Client: The target is the gliding motility lipoprotein GldH, from Flavobacteriales.

Target sequence: MFRLKKSYFLLITLLLFSCGKPPVVQTLISNVDEVWWQDSALSVDVSILDTSNVYRVSFQLRHTSEYPYSNLFLFRYVLSETQTEYQDTVEITLSNGGSWIGKGIGALKTINLPYHQNGVKFPRPGNYRFVFYHGMRDEPLKGIKDLALVIDSENLIN

Starting minibinder: MPEPRTFADLVRYYAETEGLSTEEAARRLREEYYERFQRIRRSLERNGASPAELERFDRFVERQFR

Predicted structure:
């Protein structure tokens, strides 16, 4: 197959160009002036069409260097059109021994975290809403800049 | 890595950080977080949450206090 060698070369080039493929979803939601009220959701709507894929769900948190705690409690939800699909309370560790775990030069620190430990399938096609509330006692909580939800597809073989 | 937490875990955390007995922290947090979840519920309702969504939220709230 003479063209197969050239197509393979083009495929390798295209694959290399696409190695950092954009995620299926990447959506940033910001707190105004880094102020997060207890009853204010940070939420992202996601449309899922292919329920046979395994997805990797993660989130990115950005906080100021003035954030006053070493931790953050989050109340988390995943809602579909018909039901609550997932809910939990988690603790995020933001500093370790007086040093921020998040990365960044300057005032903002970025930490990337899995939403679930493993990949997941969505049970039905449709809209899914990922919802975050802070679980700290502060009203408002200061120093959380924003949250980005990231959803990538996974190869079902791997 | 996000670490799962129960209401008892939050009580222990705030008892330690605020210098309260576990019993006093539990009482204060139960009242505070219940009222907080009720404010969230009213906000969801104002923004068009269905009766089914509100019932699921209520069950979530109940599980938080176990």
């Amino acid at each position: 197959m003479f063209r197969l060698k050239k197509s393979y070369f083009l495929l390798i080039t295209l694959l290399l160009f696409s190695c950092g493929k954009p995620p299926v979803v990447q959506t940033l939601i910001s707190n105004v002036d880094e102020v997060w009220w207890q009853d204010s959701a940070l939420s992202v709507d996601v449309s899922i069409l292919d329920t046979s894929n395994v997805y990797r769900v993660s989130f990115q948190l950005r906080h100021t260097s003035e954030y006053p705690y070493s931790n953050l409690f989050l109340f988390r939800y995943v809602l579909s059109e018909t039901q609550t699909e997932y809910q939990d309370t988690v603790e995020i560790t933001l500093s370790n021994g007086g040093s921020w775990i998040g990365k960044g030069i300057g005032a903002l620190k970025t930490i990337n975290l899995p939403y679930h430990q493993n990949g997941v399938k969505f049970p039905r096609p449709g809209n899914y809403r990922f919802v975050f509330y802070h679980g700290m006692r502060d009203e408002p909580l200061k120093g959380i800049k924003d949250l980005a939800l990231v959803i990538d597809s996974e190869n079902l073989i791997n | 890595m996000p670490e799962p937490r129960t209401f008892a875990d939050l009580v222990r955390y705030y008892a330690e950080t605020e210098g309260l007995s576990t019993e006093e922290a539990a009482r204060r947090l139960r009242e505070e977080y219940y009222e907080r979840f009720q404010r969230i519920r009213r906000s969801l309702e104002r923004n068009g949450a269905s009766p089914a969504e509100l019932e699921r939220f209520d069950r979530f709230v109940e599980r938080q206090f176990r």

Consultant: All structures and binding changes discussed here come from computer prediction, with nothing measured at the bench.

Client: What happens with Y13F, E18R and F37Y on the starting binder?

Consultant: Computed binding goes down sharply, and the variant has no reliable placement. Phenylalanine lacks the hydroxyl that binder Tyr13 uses to hydrogen-bond with target Asn71. Binder Glu18 forms a salt bridge with target Arg137, which an arginine would probably repel. F37Y adds a polar group near target Phe75. Any of these could contribute.

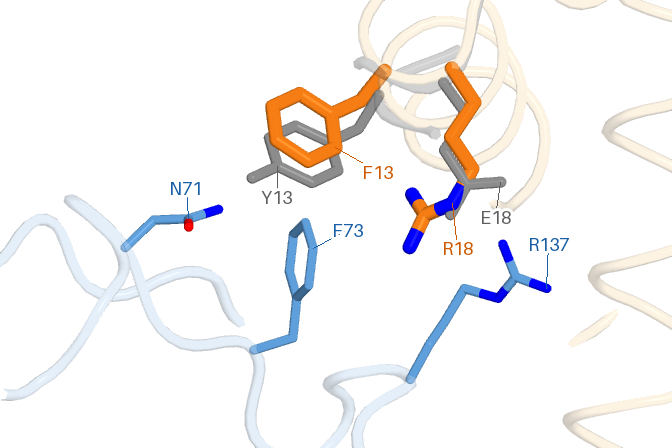
Y13F and E18R overlaid on the earlier pose near target Asn71, Phe73 and Arg137, with old side chains gray, new ones orange and target residues blue. Here and below, any dashes link polar atoms that lie close in one sampled model; the text goes by what most predictions agree on, which may be fewer bonds.

Client: How about R5E, Y33H and F60R?

Consultant: That is a poorer predicted binder, and its pose shifts. Binder Arg5 pairs with target Glu91, while Tyr33 lies against target Phe75 and Arg137; neither replacement keeps a stable contact. In the binder's third helix, Arg60 still reaches target Gln87 but loses the old phenylalanine's contact with target Tyr77.

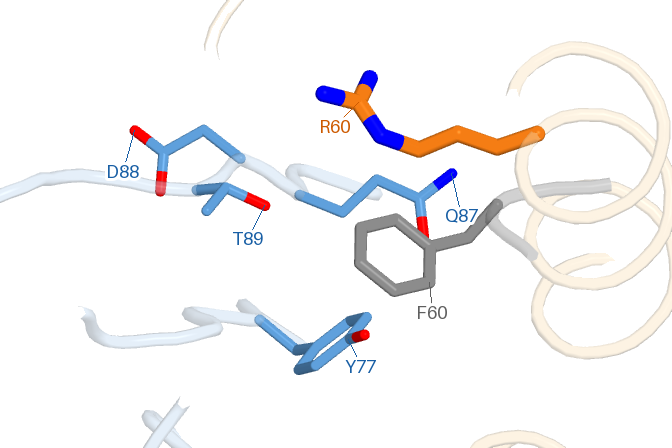
F60R beside target Tyr77, Gln87, Asp88 and Thr89.

Client: What do P2S, Y13R and Q38L do?

Consultant: Computed binding goes far down, leaving no trustworthy pose. Binder Pro2 nestles among target Phe59, Val90, Ile92, Leu113 and Pro114, a greasy patch that seems ill suited to serine. Y13R removes a ring from against target Phe73. The binder's own Gln38 has no lasting target contact to lose.

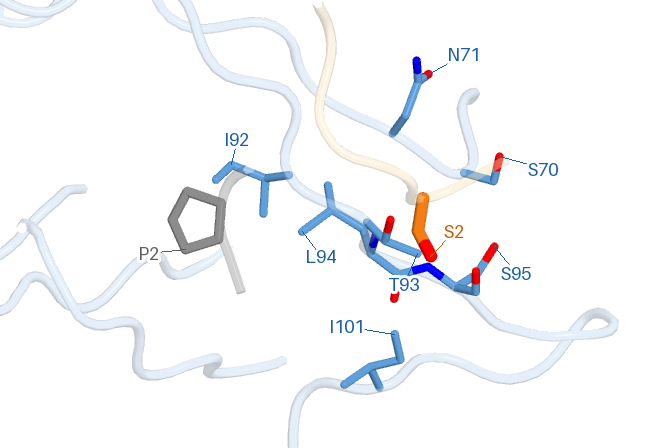
P2S overlaid on the earlier pose, with target residues including Asn71, Ile92 and Leu94.

Client: And P2S paired with Y33L?

Consultant: This is a much poorer predicted binder, with no dependable placement. Besides giving up the proline, it loses binder Tyr33's ring and its hydrogen bond to the backbone of target Gly135. Both sites may matter, but the pair cannot separate them.

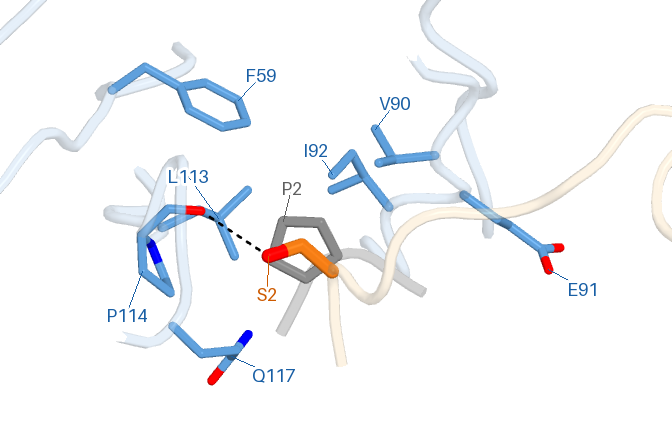
P2S near target Phe59, Val90, Ile92, Leu113 and Pro114.

Client: Where do P4R, R5A and Y13H lead?

Consultant: Computed binding goes down a long way. In the binder's opening loop, Arg4 reaches target Asp88, and Ala5 trades the Glu91 salt bridge for contact with target Phe73 and Val90. Binder His13 stays against target Phe73 but loses the bond to Asn71, and neighboring Tyr14 loses its bond to target Arg137's backbone. I suspect that disturbance of the first helix.

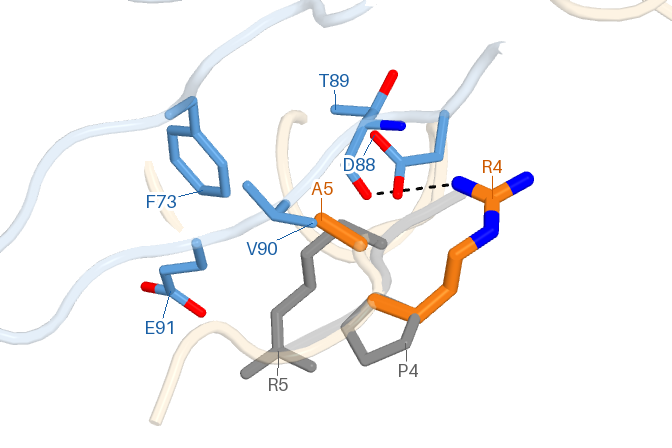
R5A and P4R with target Phe73, Asp88, Thr89, Val90 and Glu91.

Client: What about F37V, E53F and F60L?

Consultant: They give a far poorer predicted binder whose position is uncertain. Binder Phe37 and Phe60 rest on target Phe75 and Tyr77 respectively, and smaller aliphatic side chains may cover those rings less well. E53F puts a greasy ring where the binder has no stable target contact.

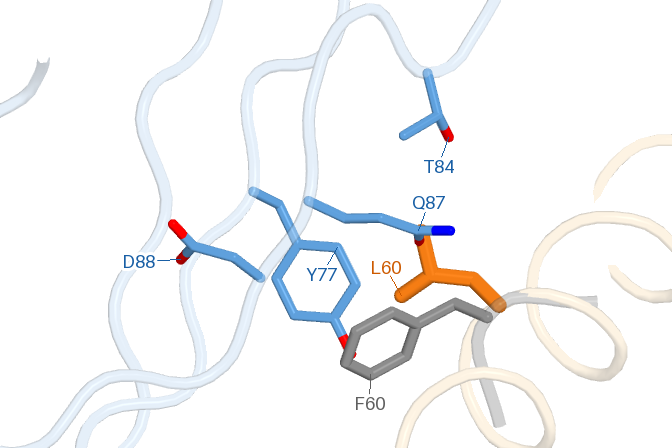
F60L overlaid on the earlier pose near target Tyr77, Thr84, Gln87 and Asp88.

Client: Suppose the swaps are L10H, F37W and R39H?

Consultant: Computed binding goes down steeply, with no convincing pose. Binder Leu10 sits against target Phe73 and Phe75, where polar histidine is plausibly a poor fit. F37W enlarges a ring beside that same Phe75, and R39H replaces a hydrogen-bond partner of target Gln38.

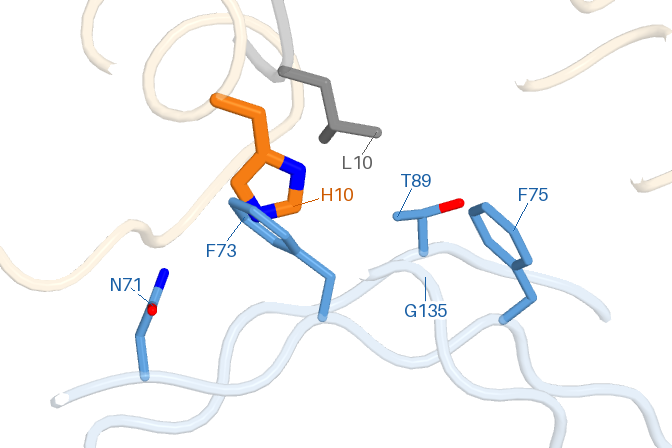
L10H overlaid on the earlier pose near target Asn71, Phe73 and Phe75.

Client: How do R5A and L44F fare?

Consultant: Computed binding goes up, and this becomes the working design. Binder Ala5 gives up the Glu91 salt bridge but keeps its backbone hydrogen bond to target Thr89 and tucks against target Phe73 and Val90. Binder Phe44 reaches target Tyr77 and Leu79, whereas leucine had no firm contact. Added nonpolar packing may explain the gain. Evidently R5A need not cause the loss seen alongside P4R and Y13H.

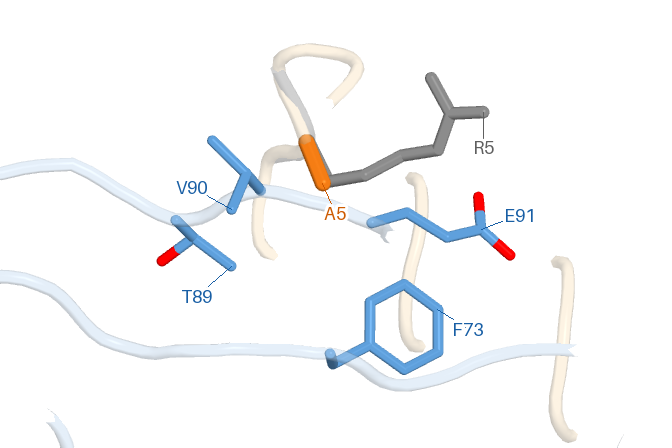
R5A beside target Phe73, Thr89, Val90 and Glu91.

Client: On that design, what do Y14R, L29Q and R36S do?

Consultant: The variant is a much poorer predicted binder and cannot be placed reliably. Binder Tyr14 and Leu29 flank target Arg137, so these swaps bring a like charge and a polar amide to its surroundings. Serine is probably too short to replace binder Arg36's bonds to target Gln38 and the backbone of His134 and Met136.

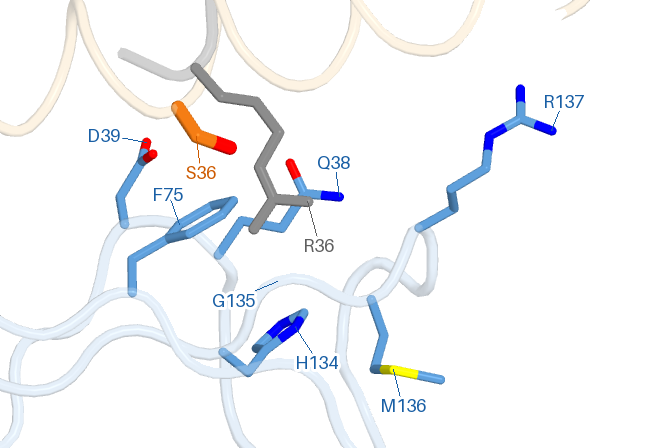
R36S overlaid on the earlier pose near target Gln38, His134, Gly135 and Met136.

Client: And L10Y, Y13H and R36K?

Consultant: Computed binding goes down heavily, and no credible pose emerges. Binder Leu10 and Tyr13 both touch target Phe73; tyrosine may crowd that spot, while histidine may miss target Asn71, as it does in the earlier Y13H variant. Lysine keeps binder Arg36's charge but offers less hydrogen-bonding capacity.

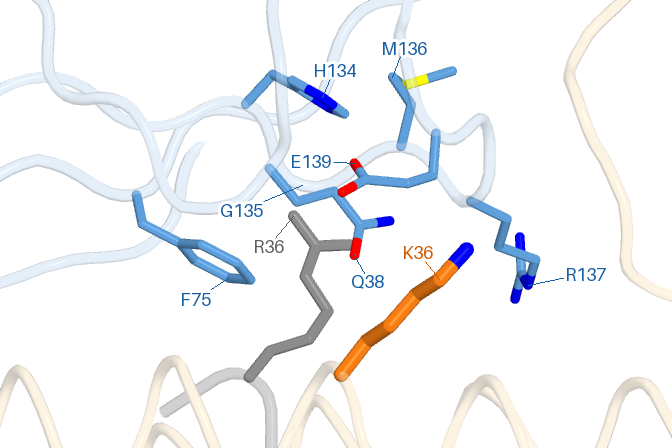
R36K with target residues including Gln38, Phe75, His134 and Met136.

Client: What comes of P2N, R39A and I40V?

Consultant: A far poorer predicted binder results. Binder Asn2 bonds to target Pro114's backbone but loses contact with target Phe59 and Leu113. Binder Ala39 gives up arginine's links to target Gln38 and Asp39, and Val40 exchanges target Tyr133 for Leu79. Binder Tyr13 also loses its hydrogen bond to target Asn71, so the damage appears widespread.

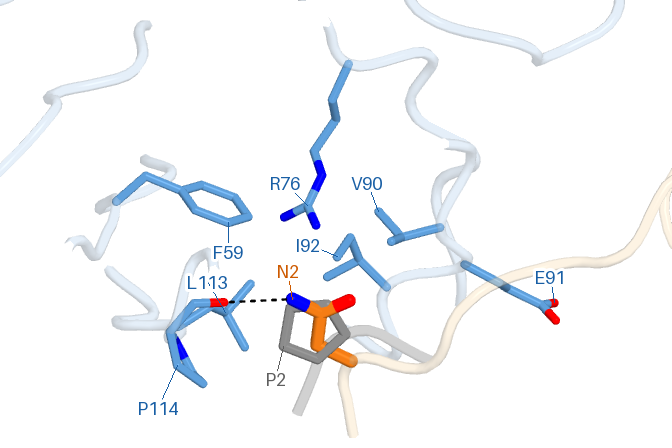
P2N among target Phe59, Val90, Ile92, Leu113 and Pro114.

Client: How does the combination E3T, L10I and E53N do?

Consultant: It is a better predicted binder, and all three swaps join the working design. Binder Thr3 keeps the backbone bond to target Glu91, and Ile10 stays against target Phe73. The visible change is binder Asn53: where glutamate merely leans on target Thr82 and Gln83, the amide hydrogen-bonds to target Thr84 and the backbone of Ser80 and Gln83. That may help, though it is not isolated here.

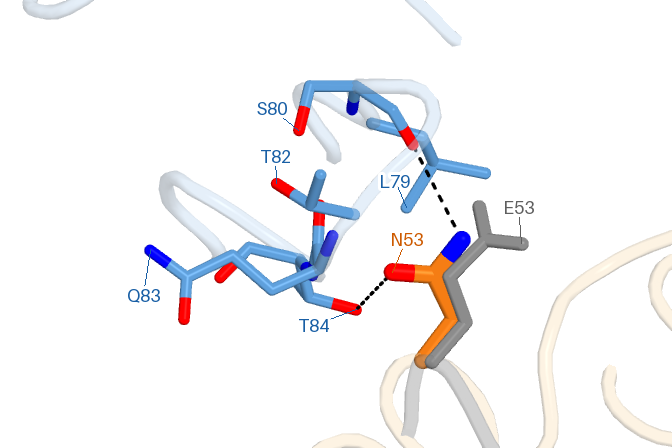
E53N beside target Leu79, Ser80, Thr82, Gln83 and Thr84.

Client: What about I40N, N47W and S50T?

Consultant: Computed binding goes down sharply, without a reliable pose. Binder Ile40 lies against target Tyr77 and Tyr133, where asparagine would probably be too polar. Binder Asn47 only grazes target Arg129, and Ser50 skims target Glu81 and Thr82, though bulkier replacements could still interfere.

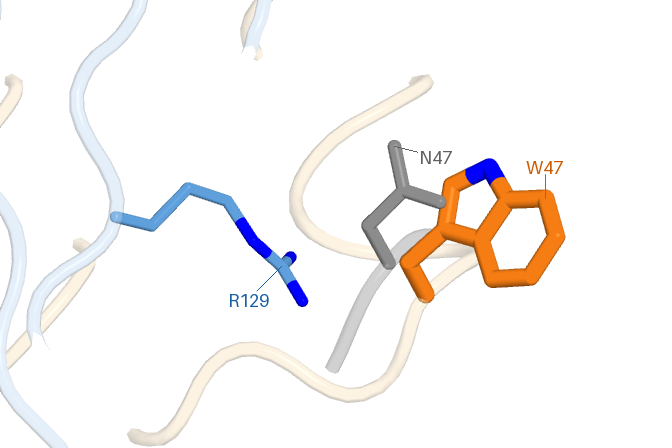
N47W overlaid on the earlier pose near target Arg129.

Client: And P2M, E32D and F37W?

Consultant: Computed binding stays about level, so the working design stands. Binder Met2 still covers target Phe59, Val90 and Ile92, and Trp37 keeps the contact with target Phe75. The shorter binder Asp32 loses the salt bridge to target Arg137, with no evident net cost. So tryptophan can be accommodated at position 37, at least in this setting.

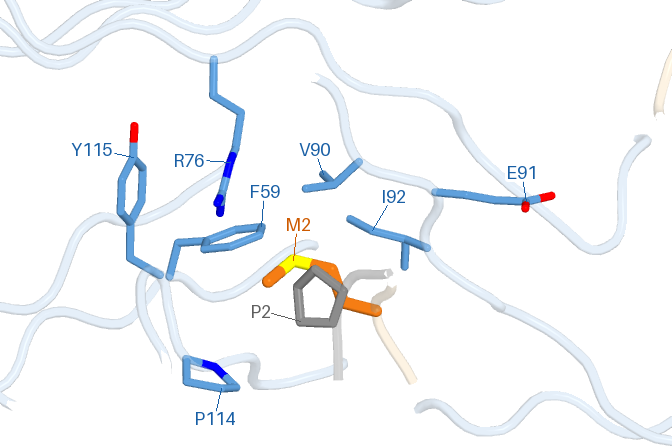
P2M with target residues including Phe59, Arg76, Val90 and Ile92.

Client: What is the effect of P2A, P4L and Y33F?

Consultant: Computed binding is essentially unchanged, and nothing is carried forward. Binder Ala2 loses most of proline's packing, while Leu4 gains contact with target Asp88, perhaps compensating. Binder Phe33 stays against target Phe75 and Arg137 without the bond to Gly135, suggesting that the ring matters more than the hydroxyl.

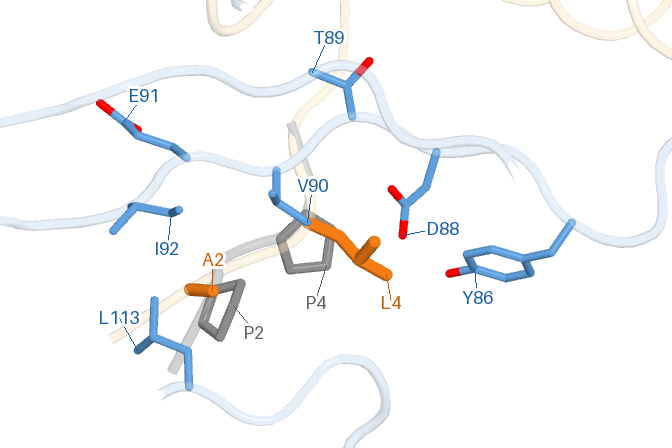
P2A and P4L near target Tyr86, Asp88, Val90, Ile92 and Leu113.

Client: How about R56L and F57Y?

Consultant: This is neither a better nor a poorer predicted binder, and the working design stays. Binder Leu56 drops arginine's hydrogen bonds to target Gln83 and Thr84, and Tyr57 touches target Tyr77 just as phenylalanine does. The arginine's bonds therefore look dispensable.

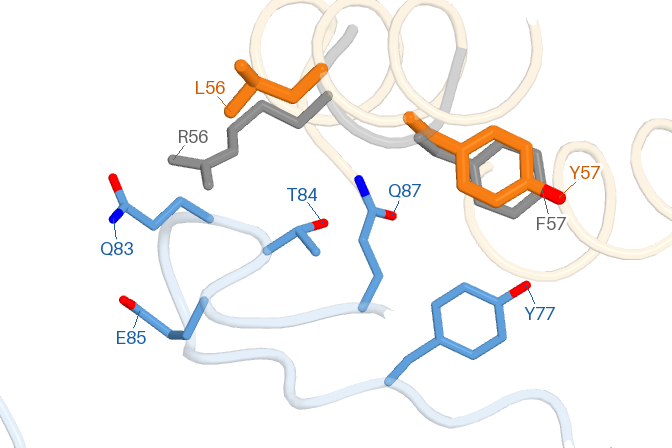
R56L and F57Y beside target Tyr77, Gln83, Thr84 and Gln87.

Client: What if F44L and N53E restore the starting residues?

Consultant: Computed binding holds roughly steady, and the working design keeps Phe44 and Asn53. Neither restored residue makes a lasting contact, so the packing on target Tyr77 and Leu79 and the bonds around target Thr84 disappear. The contacts do not explain why this costs so little. It cautions against crediting the earlier gains to those two swaps.

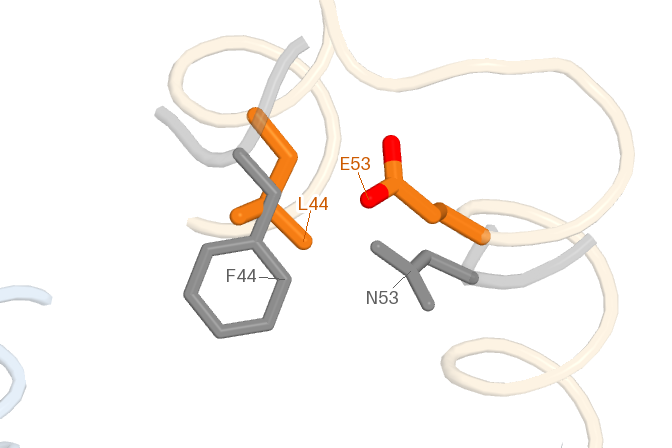
N53E and F44L, with the old binder overlaid on the new pose and no target residue close enough to draw.

Client: What do P4R, R36M and R56A do?

Consultant: Computed binding goes up, and the working design takes all three. Where proline only brushes the target, binder Arg4 forms a salt bridge with target Asp88 and a hydrogen bond with Tyr86. Binder Met36 trades arginine's hydrogen bonds for contact with target Phe75, while still touching target Gln38. Binder Ala56 simply rests on target Thr84, and Arg39 switches its salt bridge from target Asp39 to Glu139. The new charge pairing and nonpolar cover are plausible contributors, but no swap is isolated.

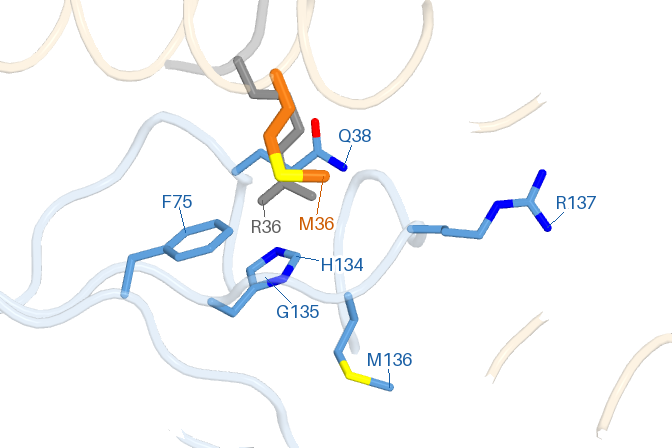
R36M near target Gln38, Phe75, His134, Gly135, Met136 and Arg137.

Client: Which design comes out best overall?

Consultant: That one, a far better predicted binder than the start, with a confidently modelled interface. It carries E3T, P4R, R5A, L10I, R36M, L44F, E53N and R56A.

Final sequence: MPTRATFADIVRYYAETEGLSTEEAARRLREEYYEMFQRIRRSFERNGASPANLEAFDRFVERQFR

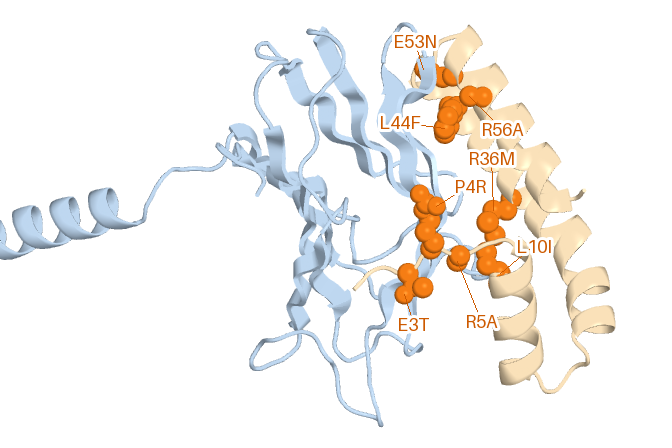
The final complex, with the target pale blue, the binder pale orange and side chains that differ from the start as orange spheres.

Client: So what does this target want from a binder?

Consultant: The predictions favor nonpolar cover over the target's exposed aromatic rings. Binder Ala5, Ile10 and Tyr13 meet target Phe73, with Tyr13 also bonding to Asn71. Target Phe75 takes aromatic residues at binder positions 33 and 37, joined by Met36 and Ile40. Binder Phe44 and Phe57 cover target Tyr77, though Phe44 appears optional.

They also favor a binder loop running along the target strand, with backbone bonds to Thr89 and Glu91, a nonpolar residue at position 2 and arginine at 4 facing target Asp88. Around target Arg137, they favor keeping binder Tyr14, Leu29 and the acidic Glu18. Binder position 56 can be small.

What they disfavor is polar side chains at binder positions 2, 10 and 40, positive charge beside target Arg137, replacing binder Tyr13, and losing the rings at 33, 37 or 60. Those warnings all come from combined swaps, so each remains an inference.